Q: What surface does this nanobody cover on its target, a PAS domain-containing protein from Dongia?

The target, possibly a single domain of that protein: MTAWADLSRSRSARVKALDAWWQSCAGDSLPDRADFDPSTFTPLLPFLLLSEVEQPFRLRYRLIGTAVRDVAGSNFAGRYLDEILPNSAEEEPWLDHYHTAYETARPLYGSCRIRTLSGGHTEYEFGIWPLGHRQGAHQDVAPIGAEAVRQFIGLEDYGDWRGRVRPLRDELADWQYALQAGAGATAPRLPR

The starting nanobody: QVQLQESGGGLVQPGGSLRLSCAASGSILSRSIQGWYRQVPGKERELVATISSSGFTIFADSARGRFTISRGNAKNTVYLQMNNLKPEDTAVYYCWSSKYKRRIEKTWGQGTQVTVSS

This is the structural model for those sequences.
């Protein structure tokens, strides 16, 4: 898994489209989830993840798109990120990426390898975008750093995933965090 | 608990360079996000650069292309190399660390002054 802060390295049209939305809404404060119109972005919906930050920092998934669910081999909506990762969750790249995006209040992009049904590998691109919460004029001021981040919208561009990509739970030997999270039988959603 | 100490600040002419260092006491900078913030009097602290536990770096727009961030071999020291400095880079620069275990633990240094003036 490789991450970067500069969109110019990204090739995914889906990642670029969601980033354009995020950049158009960003200003003195973070975009709010309410600024996102799903009807405008219908082709992205299968690849989306929505999560909430519980203070001081714990990330809980609320919605996952059908492509994400299918590739993961389970619907992990309602579960915490630290519950769906291996027992060494503190060393997991996804924890580092969400932690970094939380602390910096900036988007993060990257790519990851995932095993195909043909036995080879392909890459998918991803993005993680921090979201704030607008409740009034005094809460429109976005402080630098973590306190402004209330949610994340994520995108994992699996391309034409149906029948081509193995579920993540079937790739346990290749993933450093493919071990069961302590609270559940949910398959890991992270590739490798 | 981590303690952070900045060094390398000072007065420099426009177009000059400075290298800031942040030394950590203890063996705990592994698995931490580390970085630099700066503050102009009367303004909020702003991000300059971060380096994640996996070595991934993020820069503020004002710093991109002019600044680099790195760790020492033993991961006890973080460096901010600042090139082509401008008067608007004048600020107090704070070293910063955030570690995630089951909760986030943050540590700040005491700051070092950088002044860019002709």
């Amino acid at each position: 898994m490789t991450a970067w802060a500069d969109l110019s390295r990204s090739r995914s049209a889906r990642v670029k489209a969601l980033d354009a939305w995020w950049q158009s809404c960003a200003g003195d404060s973070l975009p709010d989830r309410a600024d996102f119109d799903p009807s405008t972005f219908t082709p992205l919906l299968p690849f989306l993840l929505l999560s909430e930050v519980e203070q001081p920092f714990r990330l809980r998934y609320r919605l996952i798109g059908t492509a994400v669910r299918d590739v993961a081999g389970s619907n992990f909506a309602g579960r915490y990120l630290d519950e769906i990762l291996p027992n060494s969750a503190e060393e997991e790249p996804w924890l580092d990426h969400y932690h970094t995006a939380y602390e910096t209040a900036r988007p993060l992009y990257g790519s990851c390898r995932i095993r195909t049904l043909s036995g080879g590998h392909t890459e998918y691109e991803f993005g993680i975008w921090p979201l704030g919460h607008r409740q009034g004029a005094h809460q429109d001021v976005a402080p630098i750093g973590a306190e402004a981040v209330r949610q994340f919208i994520g995108l994992e561009d699996y391309g034409d995933w149906r029948g081509r990509v193995r579920p993540l739970r079937d790739e346990l030997a290749d993933w450093q965090y493919a071990l069961q999270a302590g609270a559940g039988a949910t398959a890991p959603r992270l590739p490798r | 608990q981590v303690q952070l100490q900045e060094s390398g600040g000072g007065l420099v002419q426009p177009g000059g360079s400075l290298r800031l260092s942040c030394a950590a006491s203890g063996s705990i900078l592994s698995r931490s996000i580390q970085g630099w913030y700066r503050q102009v009097p009367g303004k909020e602290r702003e991000l300059v650069a971060t380096i994640s536990s996996s070595g991934f770096t993020i820069f503020a727009d004002s710093a991109r292309g002019r600044f680099t961030i790195s760790r020492g071999n033993a991961k006890n020291t973080v460096y901010l190399q600042m090139n082509n400095l401008k008067p608007e880079d004048t600020a107090v620069y704070y070293c910063w660390s955030s570690k995630y275990k089951r909760r986030i633990e943050k540590t700040w240094g005491q700051g070092t002054q950088v002044t860019v003036s002709s």

A: It covers a helix running from the target's Leu95 to Thr104, including the acidic Asp96 and Glu103. Around this lie Phe57, Leu108, the N-terminal Ala3 to Ala5, and a loop bearing Glu90 and Glu91. Numbering is sequential along each chain, not by an antibody scheme. All structures and outcomes here are computed predictions, untested by experiment.

Q: The first trial is R31Y/S53A/F59S/I104K. What happens?

A: The binder's Arg31 lies against the target's Glu91, Ser53 hydrogen-bonds to Asp96, Phe59 grazes Arg106, and Ile104 packs against Phe57, His99 and Tyr102. The variant ranks worse than the start. Tyr31 hydrogen-bonds to Glu91, but Ala53 keeps only its backbone bond, and Lys104 merely brushes the target's Pro56. Losing isoleucine's fit against the aromatic rings may be costly, though no mutation is isolated.

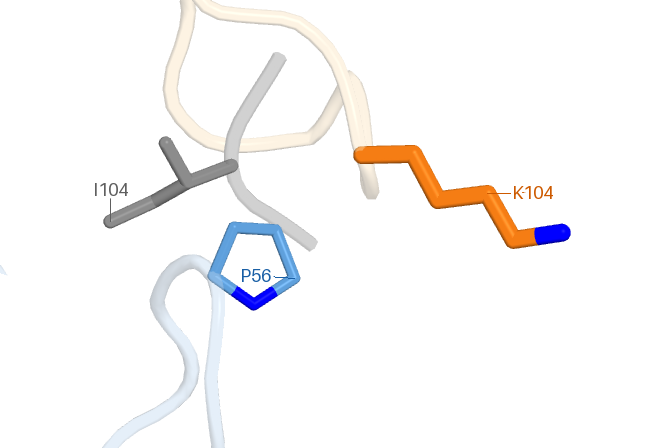
I104K near the target's Pro56, with the old binder laid onto the new pose, the old side chain gray, the new one orange and target residues blue. In every panel, a dashed line is a polar contact in that particular model; the text goes by what most predictions agree on, which may be fewer bonds.

Q: What about S53P alone?

A: Ser53, in the binder's CDR2, bonds to the target's Asp96 through both backbone and side chain. With proline, the design ranks about the same. The ring rests on Asp96, and the binder's Ser52 and Ser54 also lose their bonds to it. A new salt bridge from the binder's Arg31 to Asp96 may compensate.

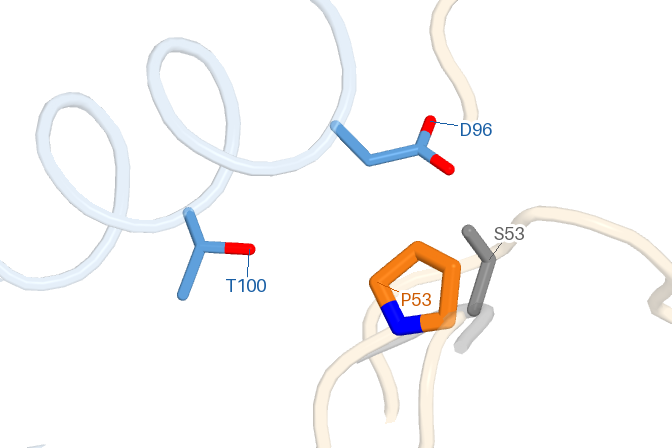
S53P with the target's Asp96 and Thr100.

Q: How does S53R/F56V/I58Q/S98H fare?

A: Besides Ser53's bonds, this changes the binder's Phe56, which covers the target's Ala3 to Ala5, Thr100 and Leu108; Ile58, which rests on Thr104; and Ser98, which hydrogen-bonds to His99 and Glu103. The result is a far poorer predicted binder. It has no reliable placement on the target, so contacts cannot identify a cause.

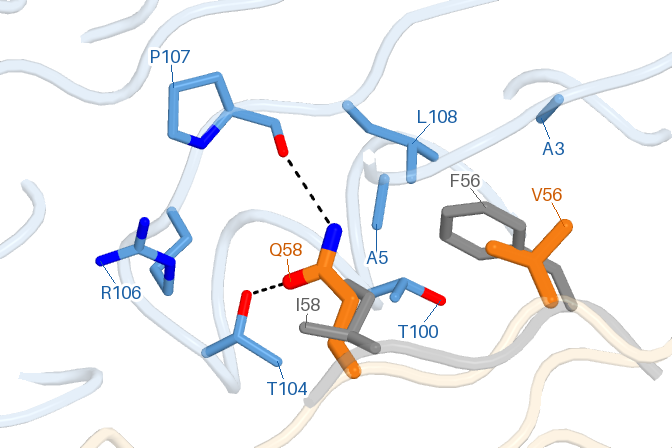
I58Q and F56V with target residues including Ala3, Ala5, Thr100, Thr104 and Leu108.

Q: And R102G?

A: Arg102, in the binder's CDR3, makes no consistent contact with the target. Glycine ranks better, and this becomes the best design so far. It makes no consistent contact either, so the contacts don't explain the gain. Removing a charge or letting the loop bend differently might contribute.

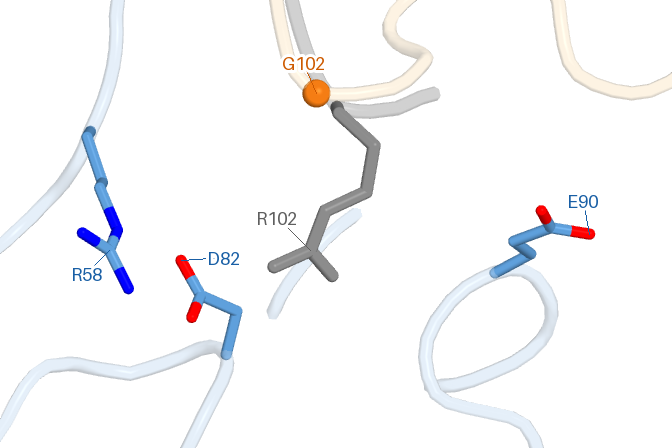
R102G with the target's Arg58, Asp82 and Glu90.

Q: With Gly102 in place, what does S52I do?

A: The binder's Ser52 hydrogen-bonds to the target's Asp96. Replacing it makes the design rank far worse. Ile52 leans on the target's Thr100, and all three CDR2 positions, 52 to 54, lose their bonds to Asp96. S53P loses these too without penalty, so the branched bulk may also matter, or the absence of a compensating salt bridge.

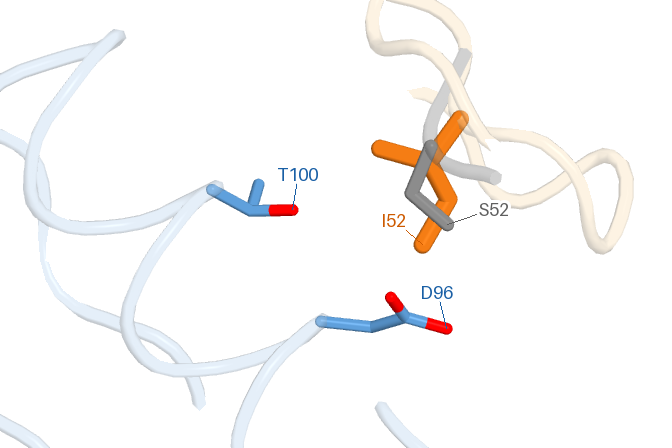
S52I with the target's Asp96 and Thr100.

Q: What comes of R31S/S53N/T57V/W96H?

A: In the best design so far, Arg31 forms salt bridges with the target's Glu90 and Glu91, Ser53 bonds to Asp96, Thr57 skims Ala5, and Trp96 packs against Glu103. This combination ranks far worse. Ser31 and the binder's His96 hardly reach their partners, Asn53 retains just the backbone bond, and Val57 still skims Ala5. Several weakened contacts plausibly add up, but their shares are unknown.

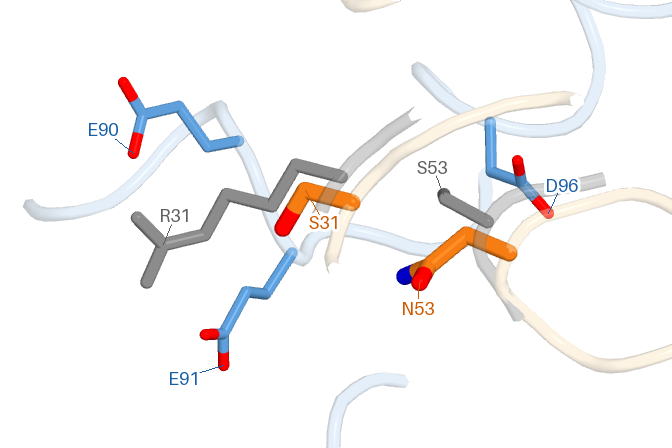
R31S and S53N with the target's Glu90, Glu91 and Asp96.

Q: How about R31H/I33V/F56I/S98F?

A: The binder's Arg31 pairs with the acidic loop, Ile33 sits on the target's His99, Thr100 and Glu103, Phe56 covers the N-terminal patch, and Ser98 bonds to His99 and Glu103. Together the mutations give a much poorer predicted binder. His31 shifts to the target's Glu92, Val33 keeps its partners, and Ile56 touches just Ala3 and Leu108. Phe98 loses serine's hydrogen bonds and reaches the target's Phe57, which the binder's Tyr100 and Ile104 both leave. That suggests crowding, although S98F is not isolated.

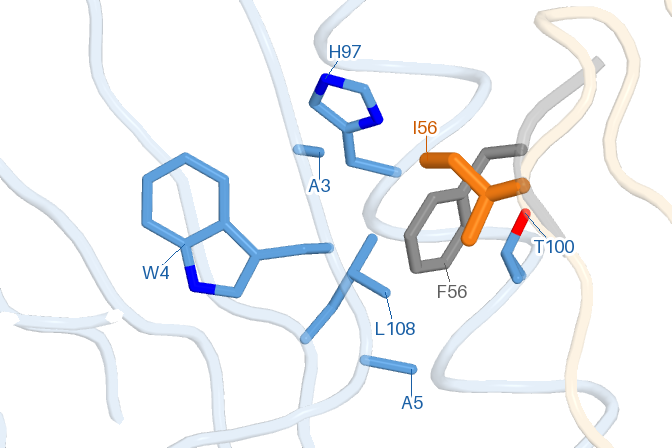
F56I with the target's Ala3, Trp4, Ala5, His97, Thr100 and Leu108.

Q: What does R31K do alone?

A: Arg31, in the binder's CDR1, bridges to the target's Glu90 and Glu91. Lysine leaves the ranking essentially unchanged. It keeps the positive charge and the Glu91 salt bridge, so the bridge to Glu90 seems dispensable.

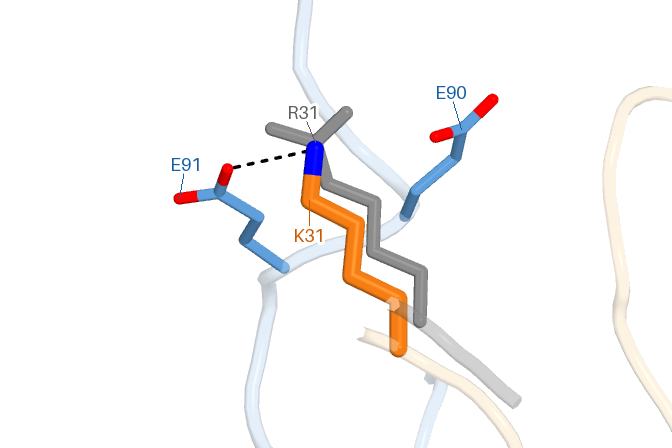
R31K with the target's Glu90 and Glu91.

Q: And I33R?

A: The binder's Ile33 nestles against His99, Thr100 and Glu103 on the target helix. With arginine, the design ranks far worse. No trustworthy pose emerges. Despite the acids nearby, a long charged side chain probably cannot fit so close to the helix.

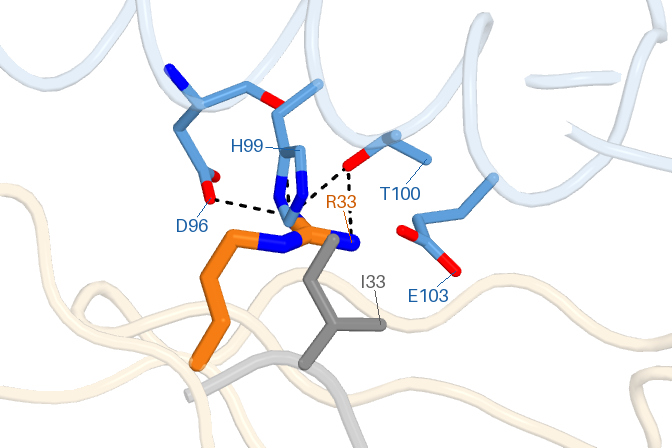
I33R with the target's Asp96, His99, Thr100 and Glu103.

Q: What happens with Y100N?

A: Tyr100, in the binder's CDR3, packs against the target's Phe57, Leu95 and His99. Asparagine makes a poorer predicted binder. Only the His99 contact survives, probably because a short polar side chain cannot cover the nonpolar patch as a ring does.

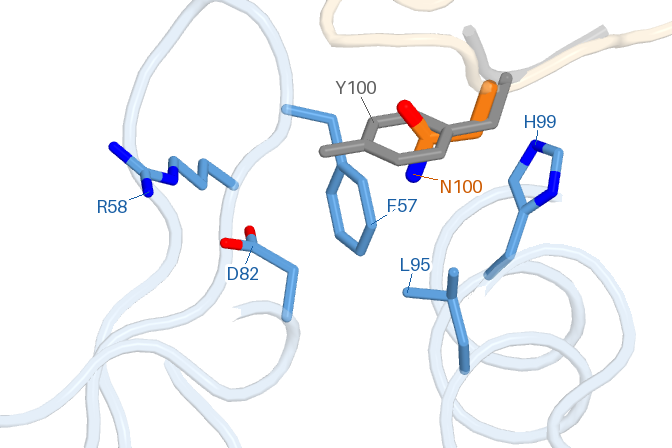
Y100N with the target's Phe57, Arg58, Asp82, Leu95 and His99.

Q: How does I33S/F59W/W96R/Y100F do?

A: The binder's Ile33 and Trp96 lie on the target helix, Phe59 just reaches Arg106, and Tyr100 covers Phe57, Leu95 and His99. The variant ranks much worse. Its position on the target is too uncertain to read contacts. Replacing two nonpolar helix contacts with polar or charged groups is a plausible cause, and the conservative Y100F cannot be judged separately.

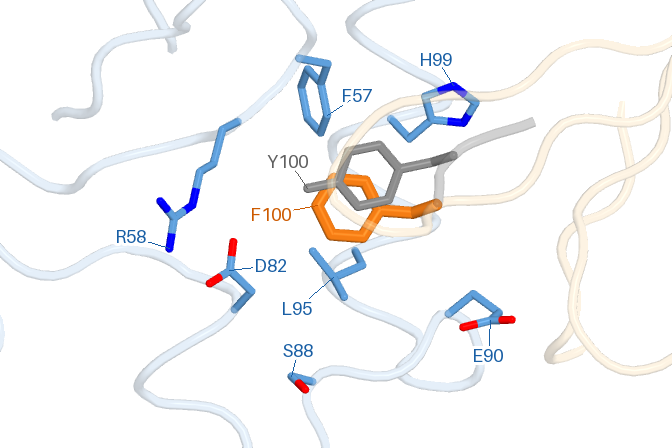
Y100F with target residues including Phe57, Leu95 and His99.

Q: What about F56I by itself?

A: The binder's Phe56 spreads over the target's Ala3, Trp4, Ala5, Thr100 and Leu108. Isoleucine ranks better and joins Gly102 in the best design so far. Ile56 touches only Ala3 and Leu108, but the binder's Ser52 now meets Thr100 and Ile58 meets Ala5. The smaller side chain may let CDR2 settle closer. The earlier failure of a combination containing F56I therefore probably comes from its companions.

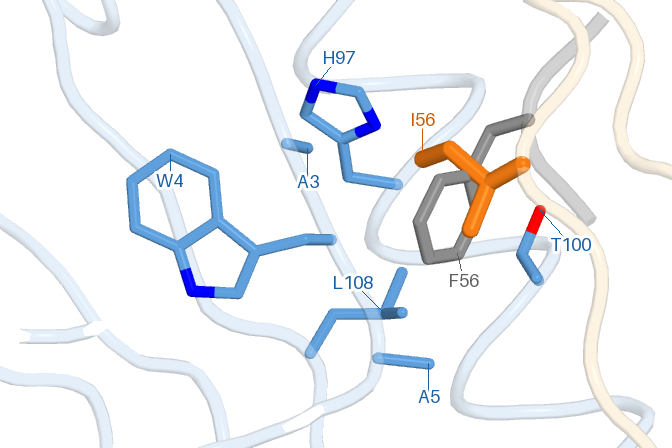
F56I with the target's Ala3, Trp4, Ala5, His97, Thr100 and Leu108.

Q: What does K99S change?

A: The binder's Lys99 only grazes the target's His99. The two designs rank about level. Serine grazes the same residue, suggesting that lysine's length and charge add little here.

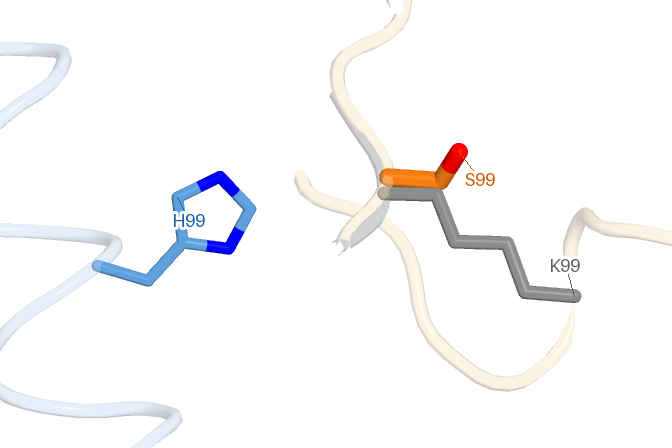
K99S with the target's His99.

Q: And R31L?

A: In the best design so far, Arg31 rests against the target's Glu90 without a salt bridge. Leucine gives neither a better nor a poorer predicted binder. It lies along Glu90 and Glu91, while the binder's Ile58 picks up the target's Leu108. Since lysine and leucine are both tolerated, positive charge seems optional here.

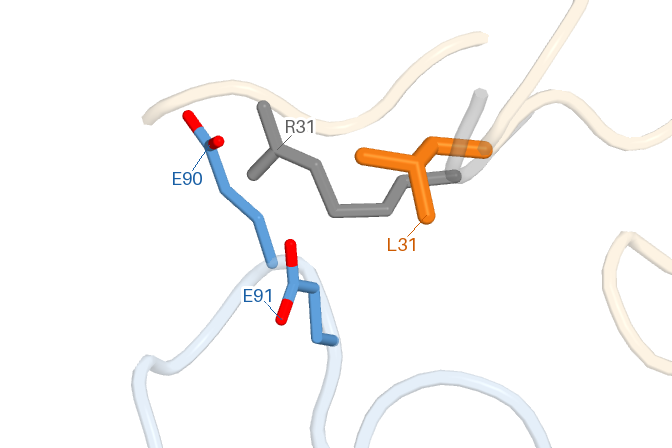
R31L with the target's Glu90 and Glu91.

Q: What comes of I33V/S53I/K101D/K106Y?

A: The binder's Ile33 contacts the target's His99, Thr100 and Glu103, Ser53 now bonds to Asp96 only through its backbone, Lys101 has no lasting contact, and Lys106 forms a salt bridge with Glu103. The variant ranks better, and all four mutations carry forward. Val33 touches only His99, Ile53 keeps the backbone bond while packing on Asp96, and Asp101 stays free. Tyr106 both hydrogen-bonds to Glu103 and lies against it, and Ile58 takes over the target's Leu108 from Ile56. Added packing around the two acids may help, but no single mutation can be credited.

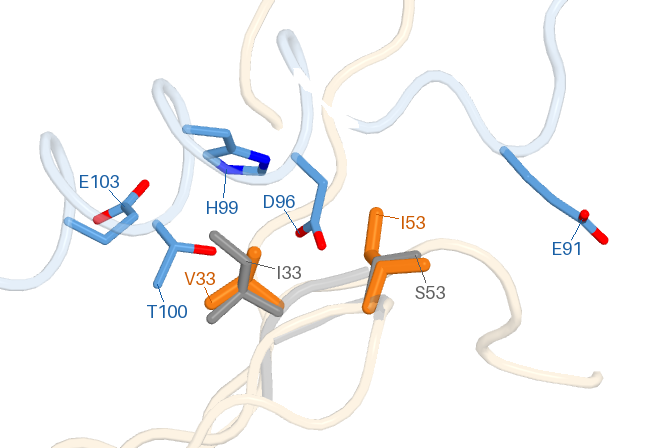
I33V and S53I with the target's Glu91, Asp96, His99, Thr100 and Glu103.

Q: How does T57N fare?

A: The binder's Thr57 makes only glancing contact with the target's Ala5. The ranking hardly moves, so threonine stays. Asn57 touches just as lightly, and the binder's Ile56 regains the target's Leu108. This position seems peripheral.

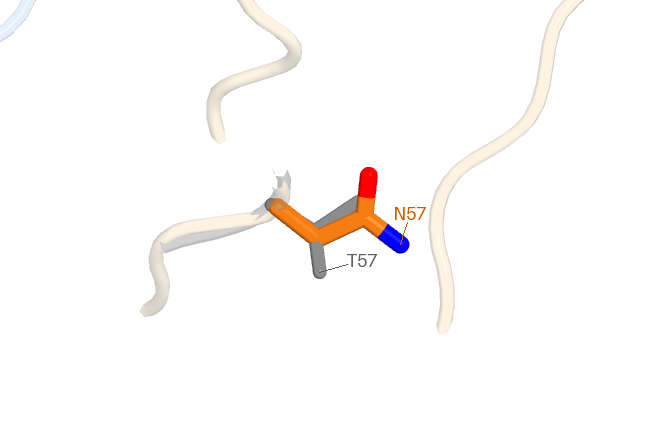
T57N, with no target residue close enough to be drawn.

Q: Which design is best overall?

A: The one carrying I33V/S53I/F56I/K101D/R102G/K106Y. It is a far better predicted binder than the start, and its modelled interface is confident.

Its sequence: QVQLQESGGGLVQPGGSLRLSCAASGSILSRSVQGWYRQVPGKERELVATISISGITIFADSARGRFTISRGNAKNTVYLQMNNLKPEDTAVYYCWSSKYDGRIEYTWGQGTQVTVSS

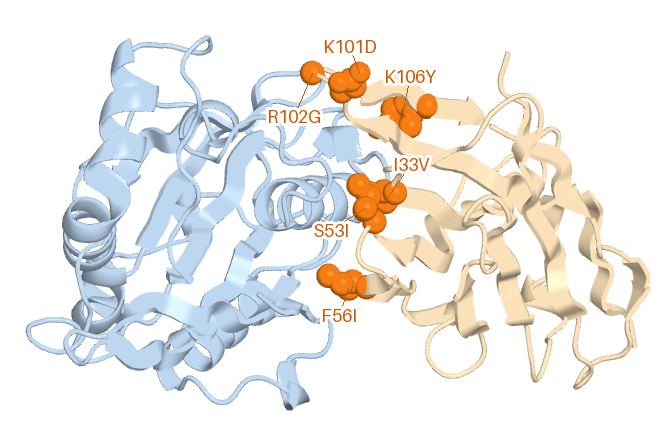
The final complex, with the target pale blue, the binder pale orange and side chains that differ from the start as orange spheres.

Q: What does this target want from a binder?

A: The predictions favor close packing along the target helix, with hydrogen bonds to its two acids. Asp96 is held by the binder's Ser52, Ser54 and the backbone of position 53, where isoleucine fits. Glu103 is held by the small, polar Ser98 and by Tyr106, with Trp96 alongside, though these positions change only in combinations.

Nonpolar contacts surround those bonds. The binder's Tyr100 and Ile104 cover the target's Phe57, Leu95 and Tyr102, and a compact valine or isoleucine at 33 meets His99. Isoleucine is favored over phenylalanine at binder position 56, beside Ala3, while Leu47, Thr50 and Ile58 cover the target's Thr104. Glycine is favored over arginine at binder position 102, for unclear reasons, and positions 31, 57 and 99 tolerate the single changes tried.

The predictions argue against branched bulk at binder position 52, arginine at 33 and a short polar residue at 100. Large rings at 98 and lysine at 104 are suspect on weaker evidence. Acidic as this surface is, fit appears to matter more than positive charge.